# Designing a nanobody against serine O-acetyltransferase

The target is serine O-acetyltransferase from Bacillota, possibly a single domain of it.

Target sequence: MVIGDYVNIGNNCKLYHGVTLGQNRGKFPKLGNNIIIYSGAKVIGDVNIGDNSVIGANSVVTNDMPSDSIIVGSPAKVVGKRTNIDEFY

Starting nanobody, numbered sequentially: QVQLVESGGGSVQAGGSLRLSCAASGSIFSSNDMGWYRQAPGKQRELVAAIGFNGRTKYADFVKGRFTISRDNAKNTVYLQMNSLKPEDTAVYYCKAHVFNVGPDYSAYDYWGQGTQVTVSS

Here is the predicted structure of the unmutated complex.
């Protein structure tokens, strides 16, 4: 796991093995609260990752990502909403 | 691949308490949302309580503060503490897990336990 010096990480985040939170042109990621980043994912540059979002294994994130989202791929994109328990039926 | 085992059901007098447990086994991660449902004979299965991976909770209106859901991620277990039980709480109680796999191909699945009987006598 590689985390750059000025990365901002919110509360209750879980980062799996091999995750990179790295700079691009002197700018660093900002992670919200309750983020999960699965093994081998890379979050690079001046991006904001919204609360409660999940980044899938080996994904490459270089753009802002919304809250409550499932984010996968290289390049990463939103593929679903992380289920809100209010819709739990 | 994921197995949910409920325990703690049984018979109690009205006003009594029971604590249900749902232990998850297999490849389940703390990234899942968990819940308890119940089904009385002749009725549809209904939500009782849910708890998110982040600890946020939801309760059905009929719970009215009598039940508390909690989770222990280290044990992959979710609990339902049921207090002030009423005869109308008699039902089979089911644990549900919403589990997703965020590998190269995203997928999500609902898993259900076999159920545990709760009987509340007058």
């Amino acid at each position: 796991m590689v985390i750059g010096d000025y990365v901002n990480i919110g509360n209750n985040c879980k980062l799996y093995h091999g995750v990179t939170l790295g700079q691009n042109r002197g700018k660093f990621p900002k992670l919200g609260n309750n983020i999960i980043i699965y093994s081998g994912a890379k979050v690079i540059g001046d991006v904001n990752i919204g609360d409660n979002s999940v980044i899938g294994a080996n994904s490459v994130v270089t753009n802002d990502m919304p809250s409550d989202s499932i984010i996968v791929g290289s390049p990463a994109k939103v593929v679903g909403k992380r289920t809100n328990i209010d819709e739990f039926y | 691949q994921v197995q949910l085992v409920e325990s703690g059901g049984g018979s109690v007098q009205a006003g009594g308490s029971l604590r249900l447990s749902c232990a998850a086994s297999g490849s389940i991660f703390s990234s899942n949302d968990m819940g308890w449902y119940r089904q009385a004979p002749g009725k549809q299965r209904e939500l009782v309580a849910a708890i998110g991976f982040n600890g946020r909770t939801k309760y059905a209106d009929f719970v009215k503060g009598r039940f508390t859901i909690s989770r222990d991620n280290a044990k992959n277990t979710v609990y339902l503490q049921m207090n002030s039980l009423k005869p109308e709480d008699t039902a089979v109680y089911y644990c549900k897990a919403h589990v997703f796999n965020v590998g190269p191909d995203y997928s999500a699945y609902d898993y259900w336990g076999q159920g545990t009987q709760v009987t509340v006598s007058s």

The structures and binding effects described here, however plausible, are computed predictions rather than measurements.

## Step 1

Predict the consequence of the CDR1 mutation Ser31→Leu and the CDR2 mutation Gly52→Arg for target engagement.

Result: Weaker engagement is predicted. Neither this variant nor the starting nanobody has a reliable pose, so contacts cannot explain why. The start remains the working design.

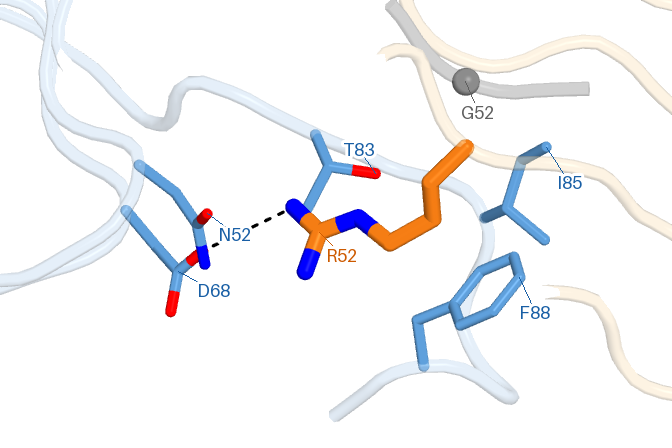
Gly52→Arg with target Thr83, Ile85 and Phe88; close-ups show old side chains gray, new ones orange and target residues blue. In every panel, a dashed line is a polar contact in that particular model; the discussion ignores those that don't recur across predictions.

## Step 2

Is the CDR2 variant Asn54→Gly expected to bind less well than the working design?

Result: Yes, weaker binding is predicted. Glycine may loosen the loop, but the placement is too uncertain to tell. Asn54 stays.

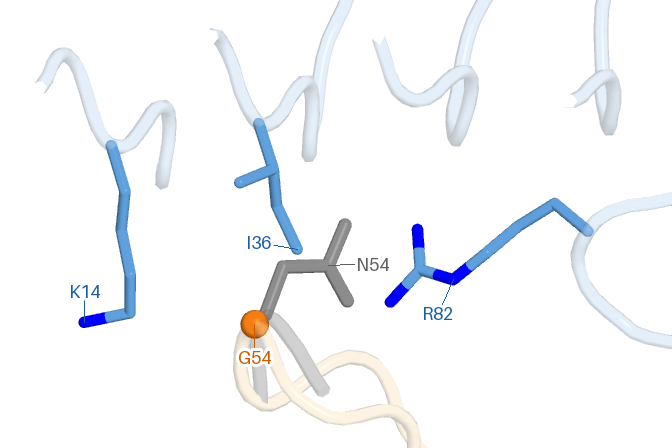
Asn54→Gly with target Lys14, Ile36 and Arg82.

## Step 3

Does the CDR2 variant with Ile51→Leu and Phe53→Val retain less predicted affinity?

Result: Yes, it is expected to retain less. The pair reshapes one hydrophobic side chain and shrinks another, with no trustworthy pose to interpret. Both are dropped.

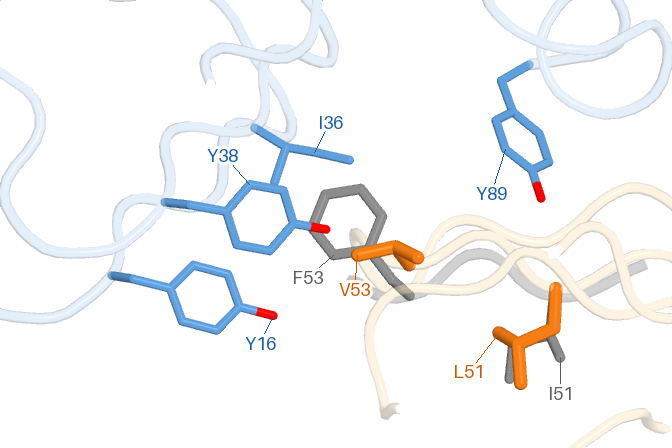
Phe53→Val and Ile51→Leu with target Tyr16, Ile36 and Tyr38.

## Step 4

Is the CDR3 variant Tyr106→Pro predicted to be the better binder?

Result: No, predicted worse. Proline removes an aromatic ring and constrains the backbone; with the pose unresolved, either could matter. Tyr106 stays.

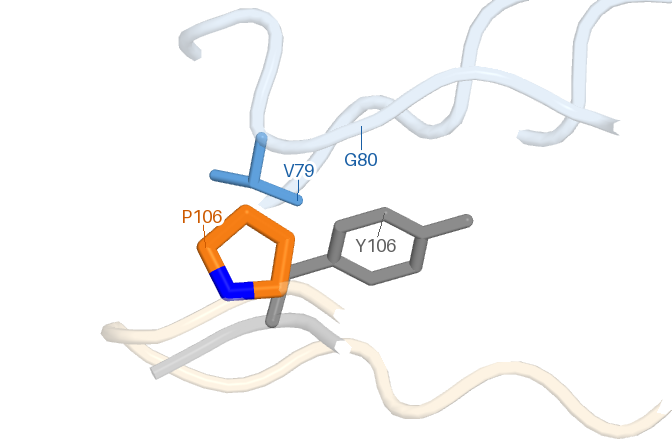
Tyr106→Pro with target Val79 and Gly80.

## Step 5

Does Asn101→Tyr, in CDR3, render the modelled binder less effective?

Result: No, it is predicted to be more effective, and becomes the working design. A pose now emerges, yet Tyr101 makes no consistent target contact. Its benefit may be indirect, perhaps through loop shape.

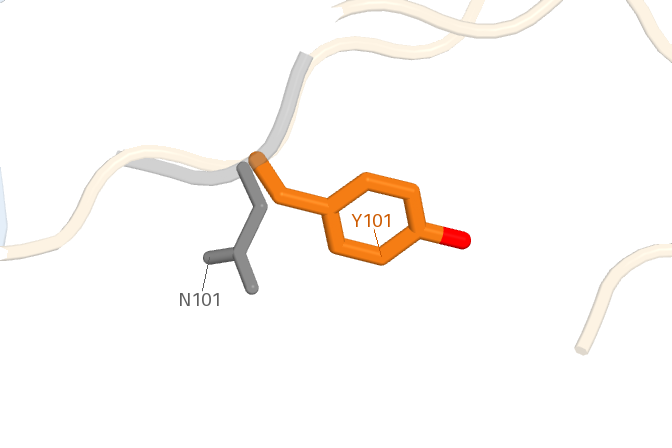
Asn101→Tyr, with no target residue near enough to draw.

## Step 6

Predict the consequence of Pro104→Phe and Tyr106→Asn, both in CDR3.

Result: Weaker engagement is expected, so neither is kept. Pro104 grazes target Val72, and Tyr106 rests on target Ile70, Val79 and Gly80. The variant has no dependable pose. Asparagine seems a poor match for that nonpolar patch, though losing proline's rigidity could also contribute.

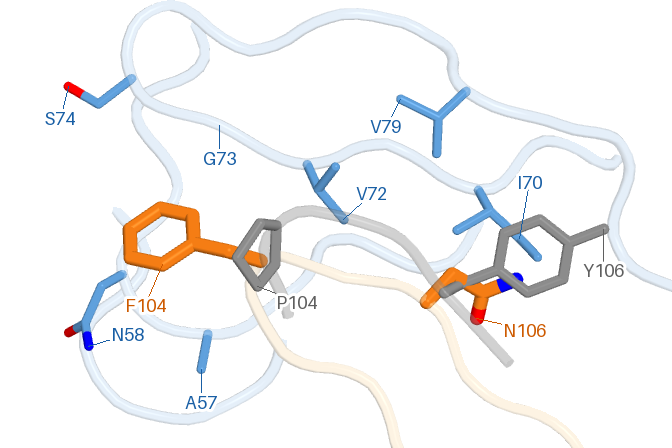
Tyr106→Asn and Pro104→Phe with target Ile70, Val72 and Val79.

## Step 7

Is weaker binding expected with Asn54→Gln in CDR2 and Tyr106→Arg in CDR3?

Result: Yes, much weaker binding is predicted, and the pair is discarded. Binder Asn54 only brushes target Asn12 and Asn34, while arginine would bring charge to the nonpolar patch under Tyr106. That is a plausible cause, but it is not isolated, and the pose becomes uncertain.

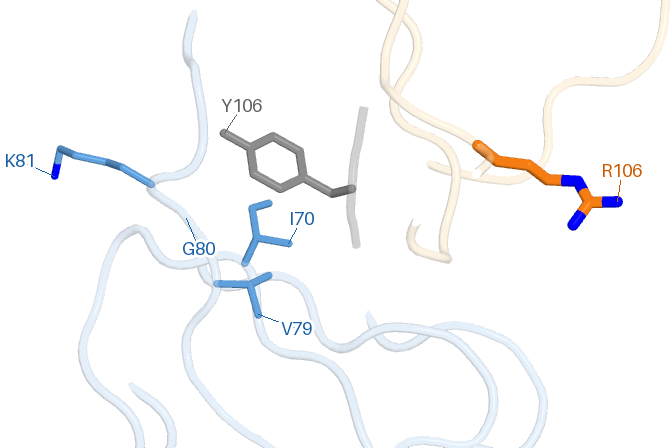
Tyr106→Arg, overlaid on the earlier pose, with target Ile70, Val79 and Gly80.

## Step 8

Does the CDR1 variant with Ile28→Thr and Gly35→Arg retain less predicted affinity?

Result: Yes, it is expected to retain less. Ile28 lightly contacts target Tyr16, and Gly35 target Phe88. Arginine may not fit where glycine sits, though the variant offers no reliable pose to check. Both are dropped.

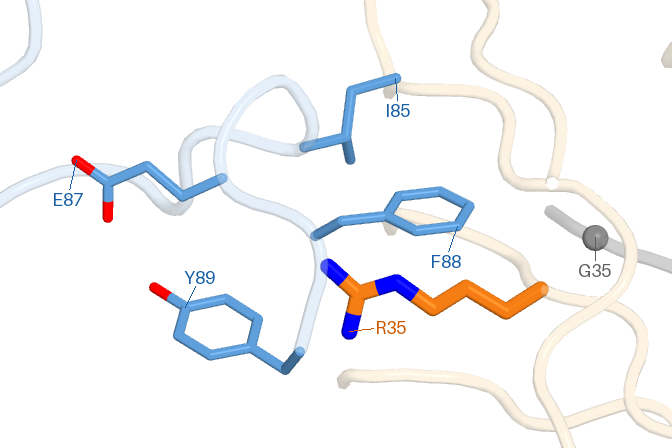
Gly35→Arg with target Ile85, Phe88 and Tyr89.

## Step 9

Is the CDR3 variant with His98→Trp and Val102→Ala predicted to be the better binder?

Result: Yes, predicted better, and both carry forward. His98 lies against target Thr83 and Phe88; Trp98 keeps only Phe88, offering it a larger ring. Val102 contacts target Gly56 and Ile70, whereas Ala102 meets target Tyr38 and forms a backbone-to-backbone hydrogen bond with target Ala57. The smaller side chain may let the loop settle closer.

Elsewhere, binder Asp33 gains a hydrogen bond to target Thr83, binder Tyr37 gains one to the target Tyr89 backbone, and binder Phe53 reaches Thr83. Binder Asp33 and Lys96 leave target Ile85 and Phe88, respectively. Neither mutation can take sole credit.

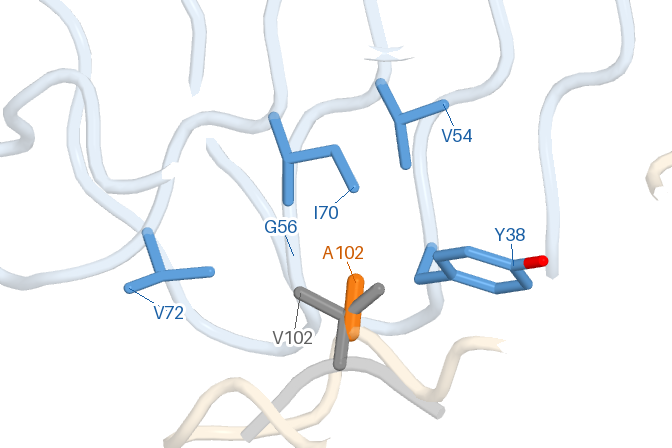
Val102→Ala with target Tyr38, Gly56 and Ile70.

## Step 10

Do Asp33→Asn in CDR1 and Phe53→Trp in CDR2 render the modelled binder less effective?

Result: Yes, it is predicted to be far less effective, so both are dropped. Asp33 hydrogen-bonds to target Thr83, while neutral Asn33 bonds to its backbone instead. Phe53 sits against target Asn52, Arg82 and Thr83; the bulkier Trp53 trades Thr83 for Asn34. Binder Tyr37 and Lys58 lose hydrogen bonds to the target backbone, and binder Phe100 leaves Arg82, suggesting a wider shift.

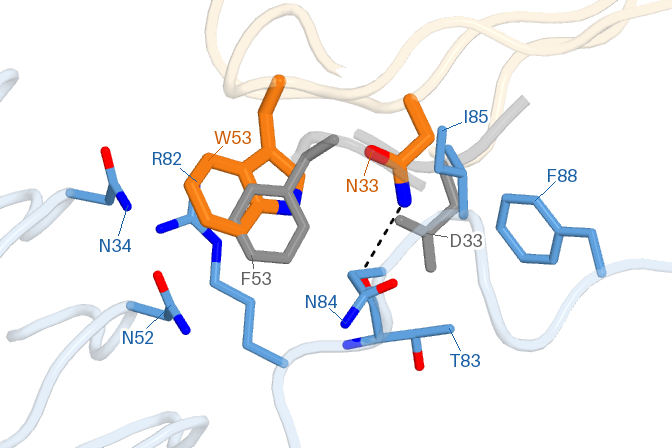
Asp33→Asn and Phe53→Trp with target Asn34, Arg82 and Thr83.

## Step 11

Predict the consequence of Ala50→Ser in CDR2 and Gly103→Ile in CDR3.

Result: Much weaker engagement is predicted, with no credible pose; neither is kept. Ala50 nestles against target Ile85, and Gly103 bonds backbone to backbone with target Ala57. Serine adds polarity at a hydrophobic contact and isoleucine may obstruct the backbone approach, so either could be responsible.

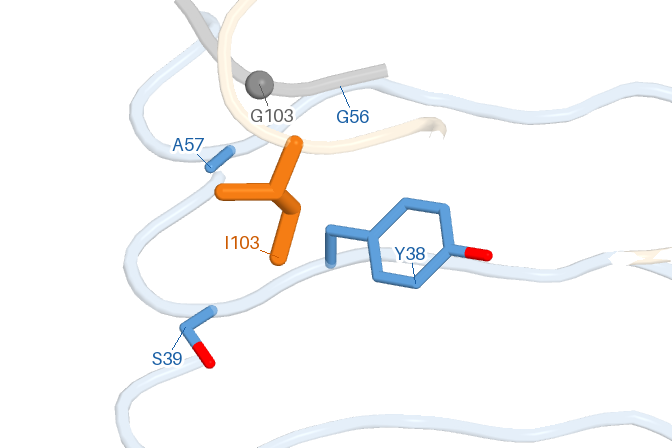
Gly103→Ile, overlaid on the earlier pose, with target Tyr38, Gly56 and Ala57.

## Step 12

Is weaker binding expected with Lys58→Arg in CDR2 and Pro104→Gly in CDR3?

Result: Yes, much weaker binding is predicted, and both are dropped. Lys58 lies along target Ile85 and hydrogen-bonds to the backbone of target Asp86 and Phe88; Pro104 skims target Ala57 and Val72. The pose becomes unreliable, perhaps because arginine keeps the charge but changes the geometry, or because glycine loosens CDR3.

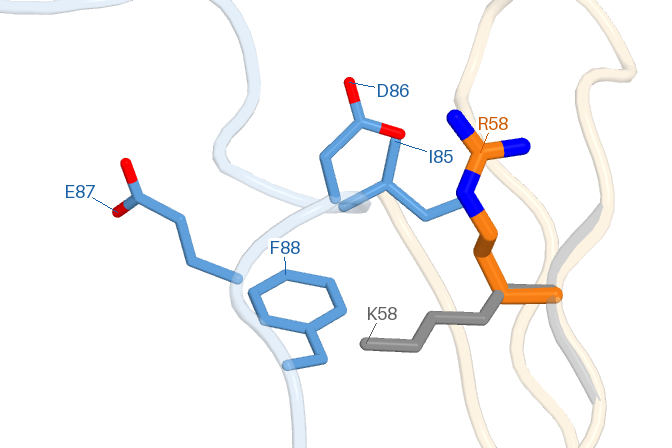
Lys58→Arg, overlaid on the earlier pose, with target Ile85, Asp86 and Phe88.

## Step 13

Does the CDR2 variant Thr57→Trp retain less predicted affinity?

Result: Yes, it is expected to retain far less, so Thr57 stays. Threonine grazes target Ile85, while tryptophan finds no stable partner. Binder Ala50 loses Ile85, and binder Tyr37 and Lys58 lose bonds to the backbone of target Tyr89 and Asp86. In this design, the large ring seems to unsettle its neighbors.

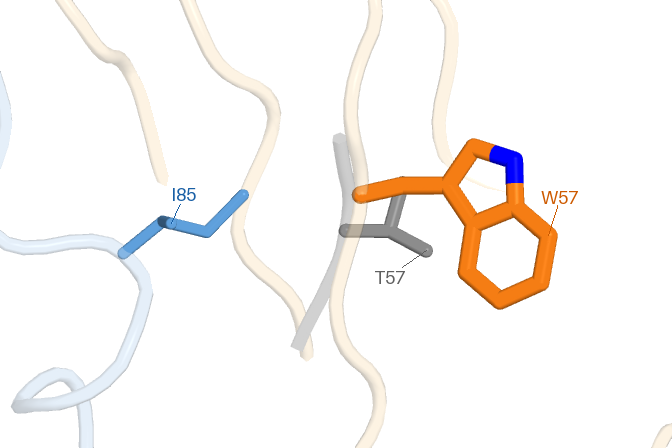
Thr57→Trp with target Ile85.

## Step 14

Is the variant with Gly52→Ser in CDR2 and Asp105→Ser in CDR3 predicted to be the better binder?

Result: Yes, predicted better, and it becomes the working design. Gly52 hardly reaches target Ile85, but Ser52 sits against it, perhaps filling a small gap. Asp105 has no regular contact, whereas uncharged Ser105 brushes the nonpolar target Val72. Either or both may help.

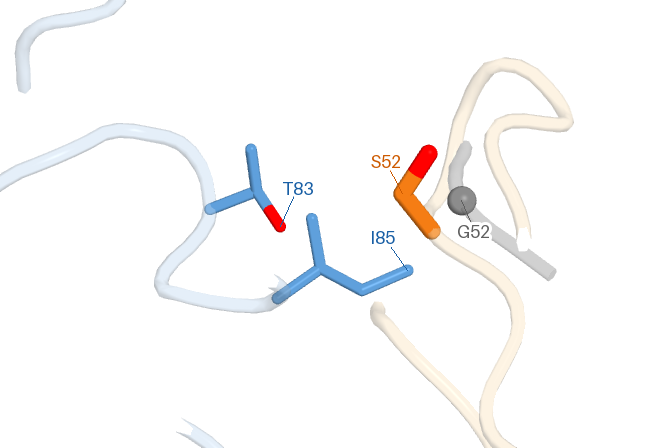
Gly52→Ser with target Thr83 and Ile85.

## Step 15

Does Ser31→Asp, in CDR1, render the modelled binder less effective?

Result: No, it is predicted to be about equally effective, and Ser31 stays. Asp31 keeps serine's backbone hydrogen bond to target Arg82, and adds a salt bridge to target Lys14, a hydrogen bond to target Tyr38 and packing on target Ile36. Binder Arg56, however, leaves target Ile85. That loss, or the cost of stripping water from a charge, may offset the gains.

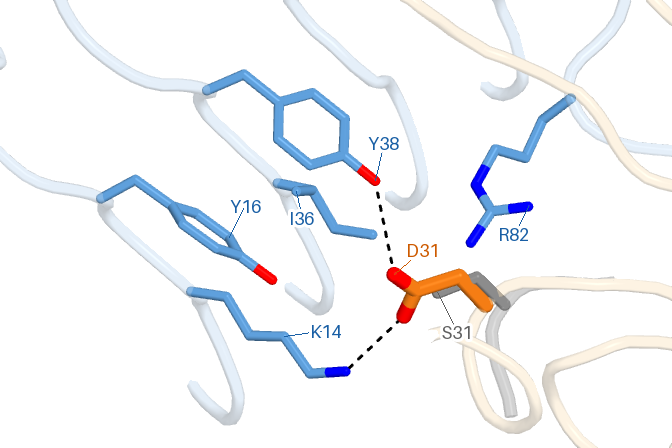
Ser31→Asp with target Lys14, Ile36, Tyr38 and Arg82.

## Step 16

Predict the consequence of combining Ser31→Asp with Thr57→Trp.

Result: Weaker engagement is expected, so neither is kept. Asp31 again pairs with target Lys14 and bonds to target Tyr16 and Tyr38, but loses Arg82. Trp57 gives up the light touch on target Ile85. Binder Ala50 also loses Ile85, and binder Gly103 its bond to target Ala57. Since Asp31 alone makes little difference, tryptophan or the combination seems responsible.

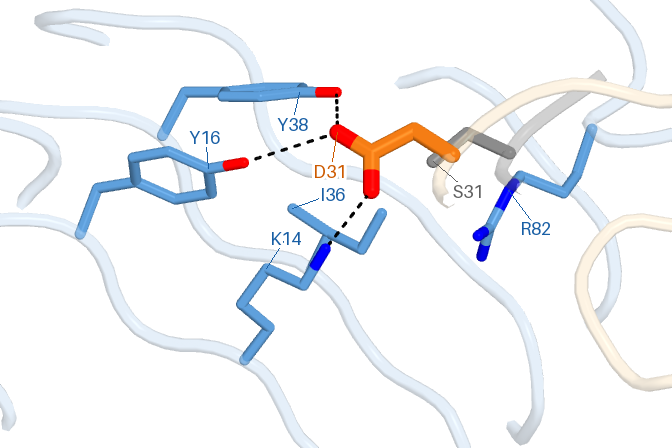
Ser31→Asp with target Lys14, Tyr16 and Tyr38.

## Step 17

Is weaker binding expected when Thr57→Trp accompanies Ala108→Thr in CDR3?

Result: No, comparable binding is predicted, and the working design stands. Trp57 grazes target Ile85 as threonine does, neither residue at 108 makes steady contact, and binder Tyr106 gains target Gly80. Tryptophan's cost apparently depends on context, in a way these contacts do not explain.

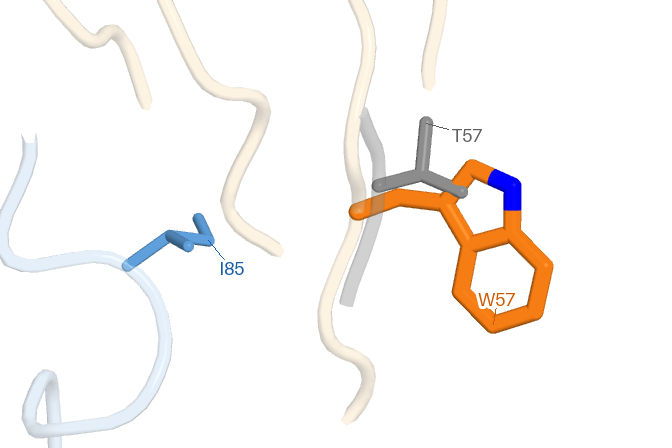
Thr57→Trp with target Ile85.

## Step 18

Does the variant with Phe53→Trp in CDR2 and Trp98→Ser in CDR3 retain less predicted affinity?

Result: Yes, it is expected to retain far less, and both are dropped. Trp53 again swaps target Thr83 for Asn34, while Ser98 scarcely reaches target Phe88. Binder Lys96 picks up Phe88, binder Asp33 moves from Phe88 to Ile85, and binder Ser31 loses its bond to target Arg82. Uncovering Phe88 and enlarging residue 53 are both plausible costs.

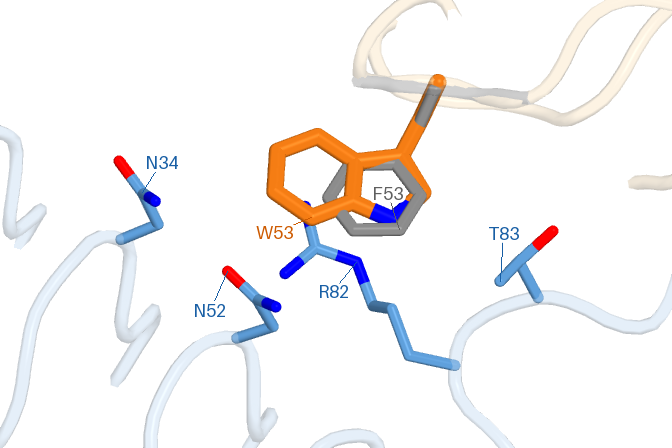
Phe53→Trp with target Asn34, Asn52, Arg82 and Thr83.

## Step 19

Is the CDR2 variant Ser52→Val predicted to be the better binder?

Result: No, predicted far worse, with no dependable pose, so Ser52 stays. Valine might seem a natural partner for target Ile85, but its branched side chain may be too wide for serine's space, and it lacks the hydroxyl.

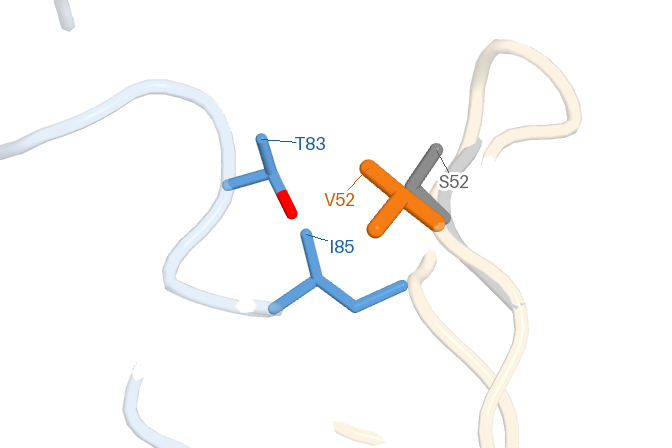
Ser52→Val, overlaid on the earlier pose, with target Thr83 and Ile85.

## What this target wants

The best design is that of step 14, carrying Gly52→Ser, His98→Trp, Asn101→Tyr, Val102→Ala and Asp105→Ser. It is predicted to bind far better than the start, with moderate confidence in its interface.

Final sequence: QVQLVESGGGSVQAGGSLRLSCAASGSIFSSNDMGWYRQAPGKQRELVAAISFNGRTKYADFVKGRFTISRDNAKNTVYLQMNSLKPEDTAVYYCKAWVFYAGPSYSAYDYWGQGTQVTVSS

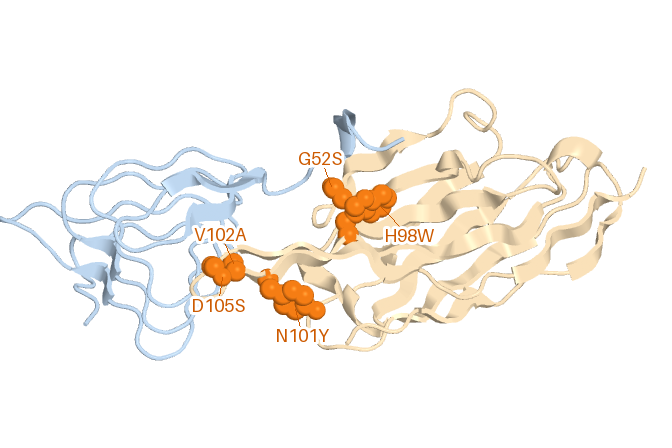
The final complex, target pale blue and binder pale orange, with side chains that differ from the start as orange spheres.

The predictions favor enclosing the target's C-terminal residues. Helical Ile85 is met by small binder residues, Ala50 and Ser52, and by the long chains of Arg56 and Lys58. Target Phe88 and Tyr89 take hydrophobic and aromatic cover from binder Trp98 and framework Leu47 and Tyr37. Polar links complete this region: binder Asp33 to target Thr83, Arg56 to target Asp86 by a salt bridge, and Tyr37 and Lys58 to the target backbone.

Nearby, they favor aromatic binder side chains: Phe53 against target Asn52, Arg82 and Thr83, Phe100 on target Val54, Ile70 and Arg82, and Tyr106 on the strand residues Ile70 and Val79. Compact Ala102 and Gly103 bond to the target Ala57 backbone, and Tyr101 appears to help indirectly.

The predictions disfavor valine at binder position 52 and glycine at 54, and give tryptophan at 57 and aspartate at 31 no advantage. On evidence mostly from paired mutations, they also discourage replacing Tyr106, Phe53, Asp33, Lys58 or Pro104, shrinking Trp98, and enlarging Gly35, Ala50 or Gly103.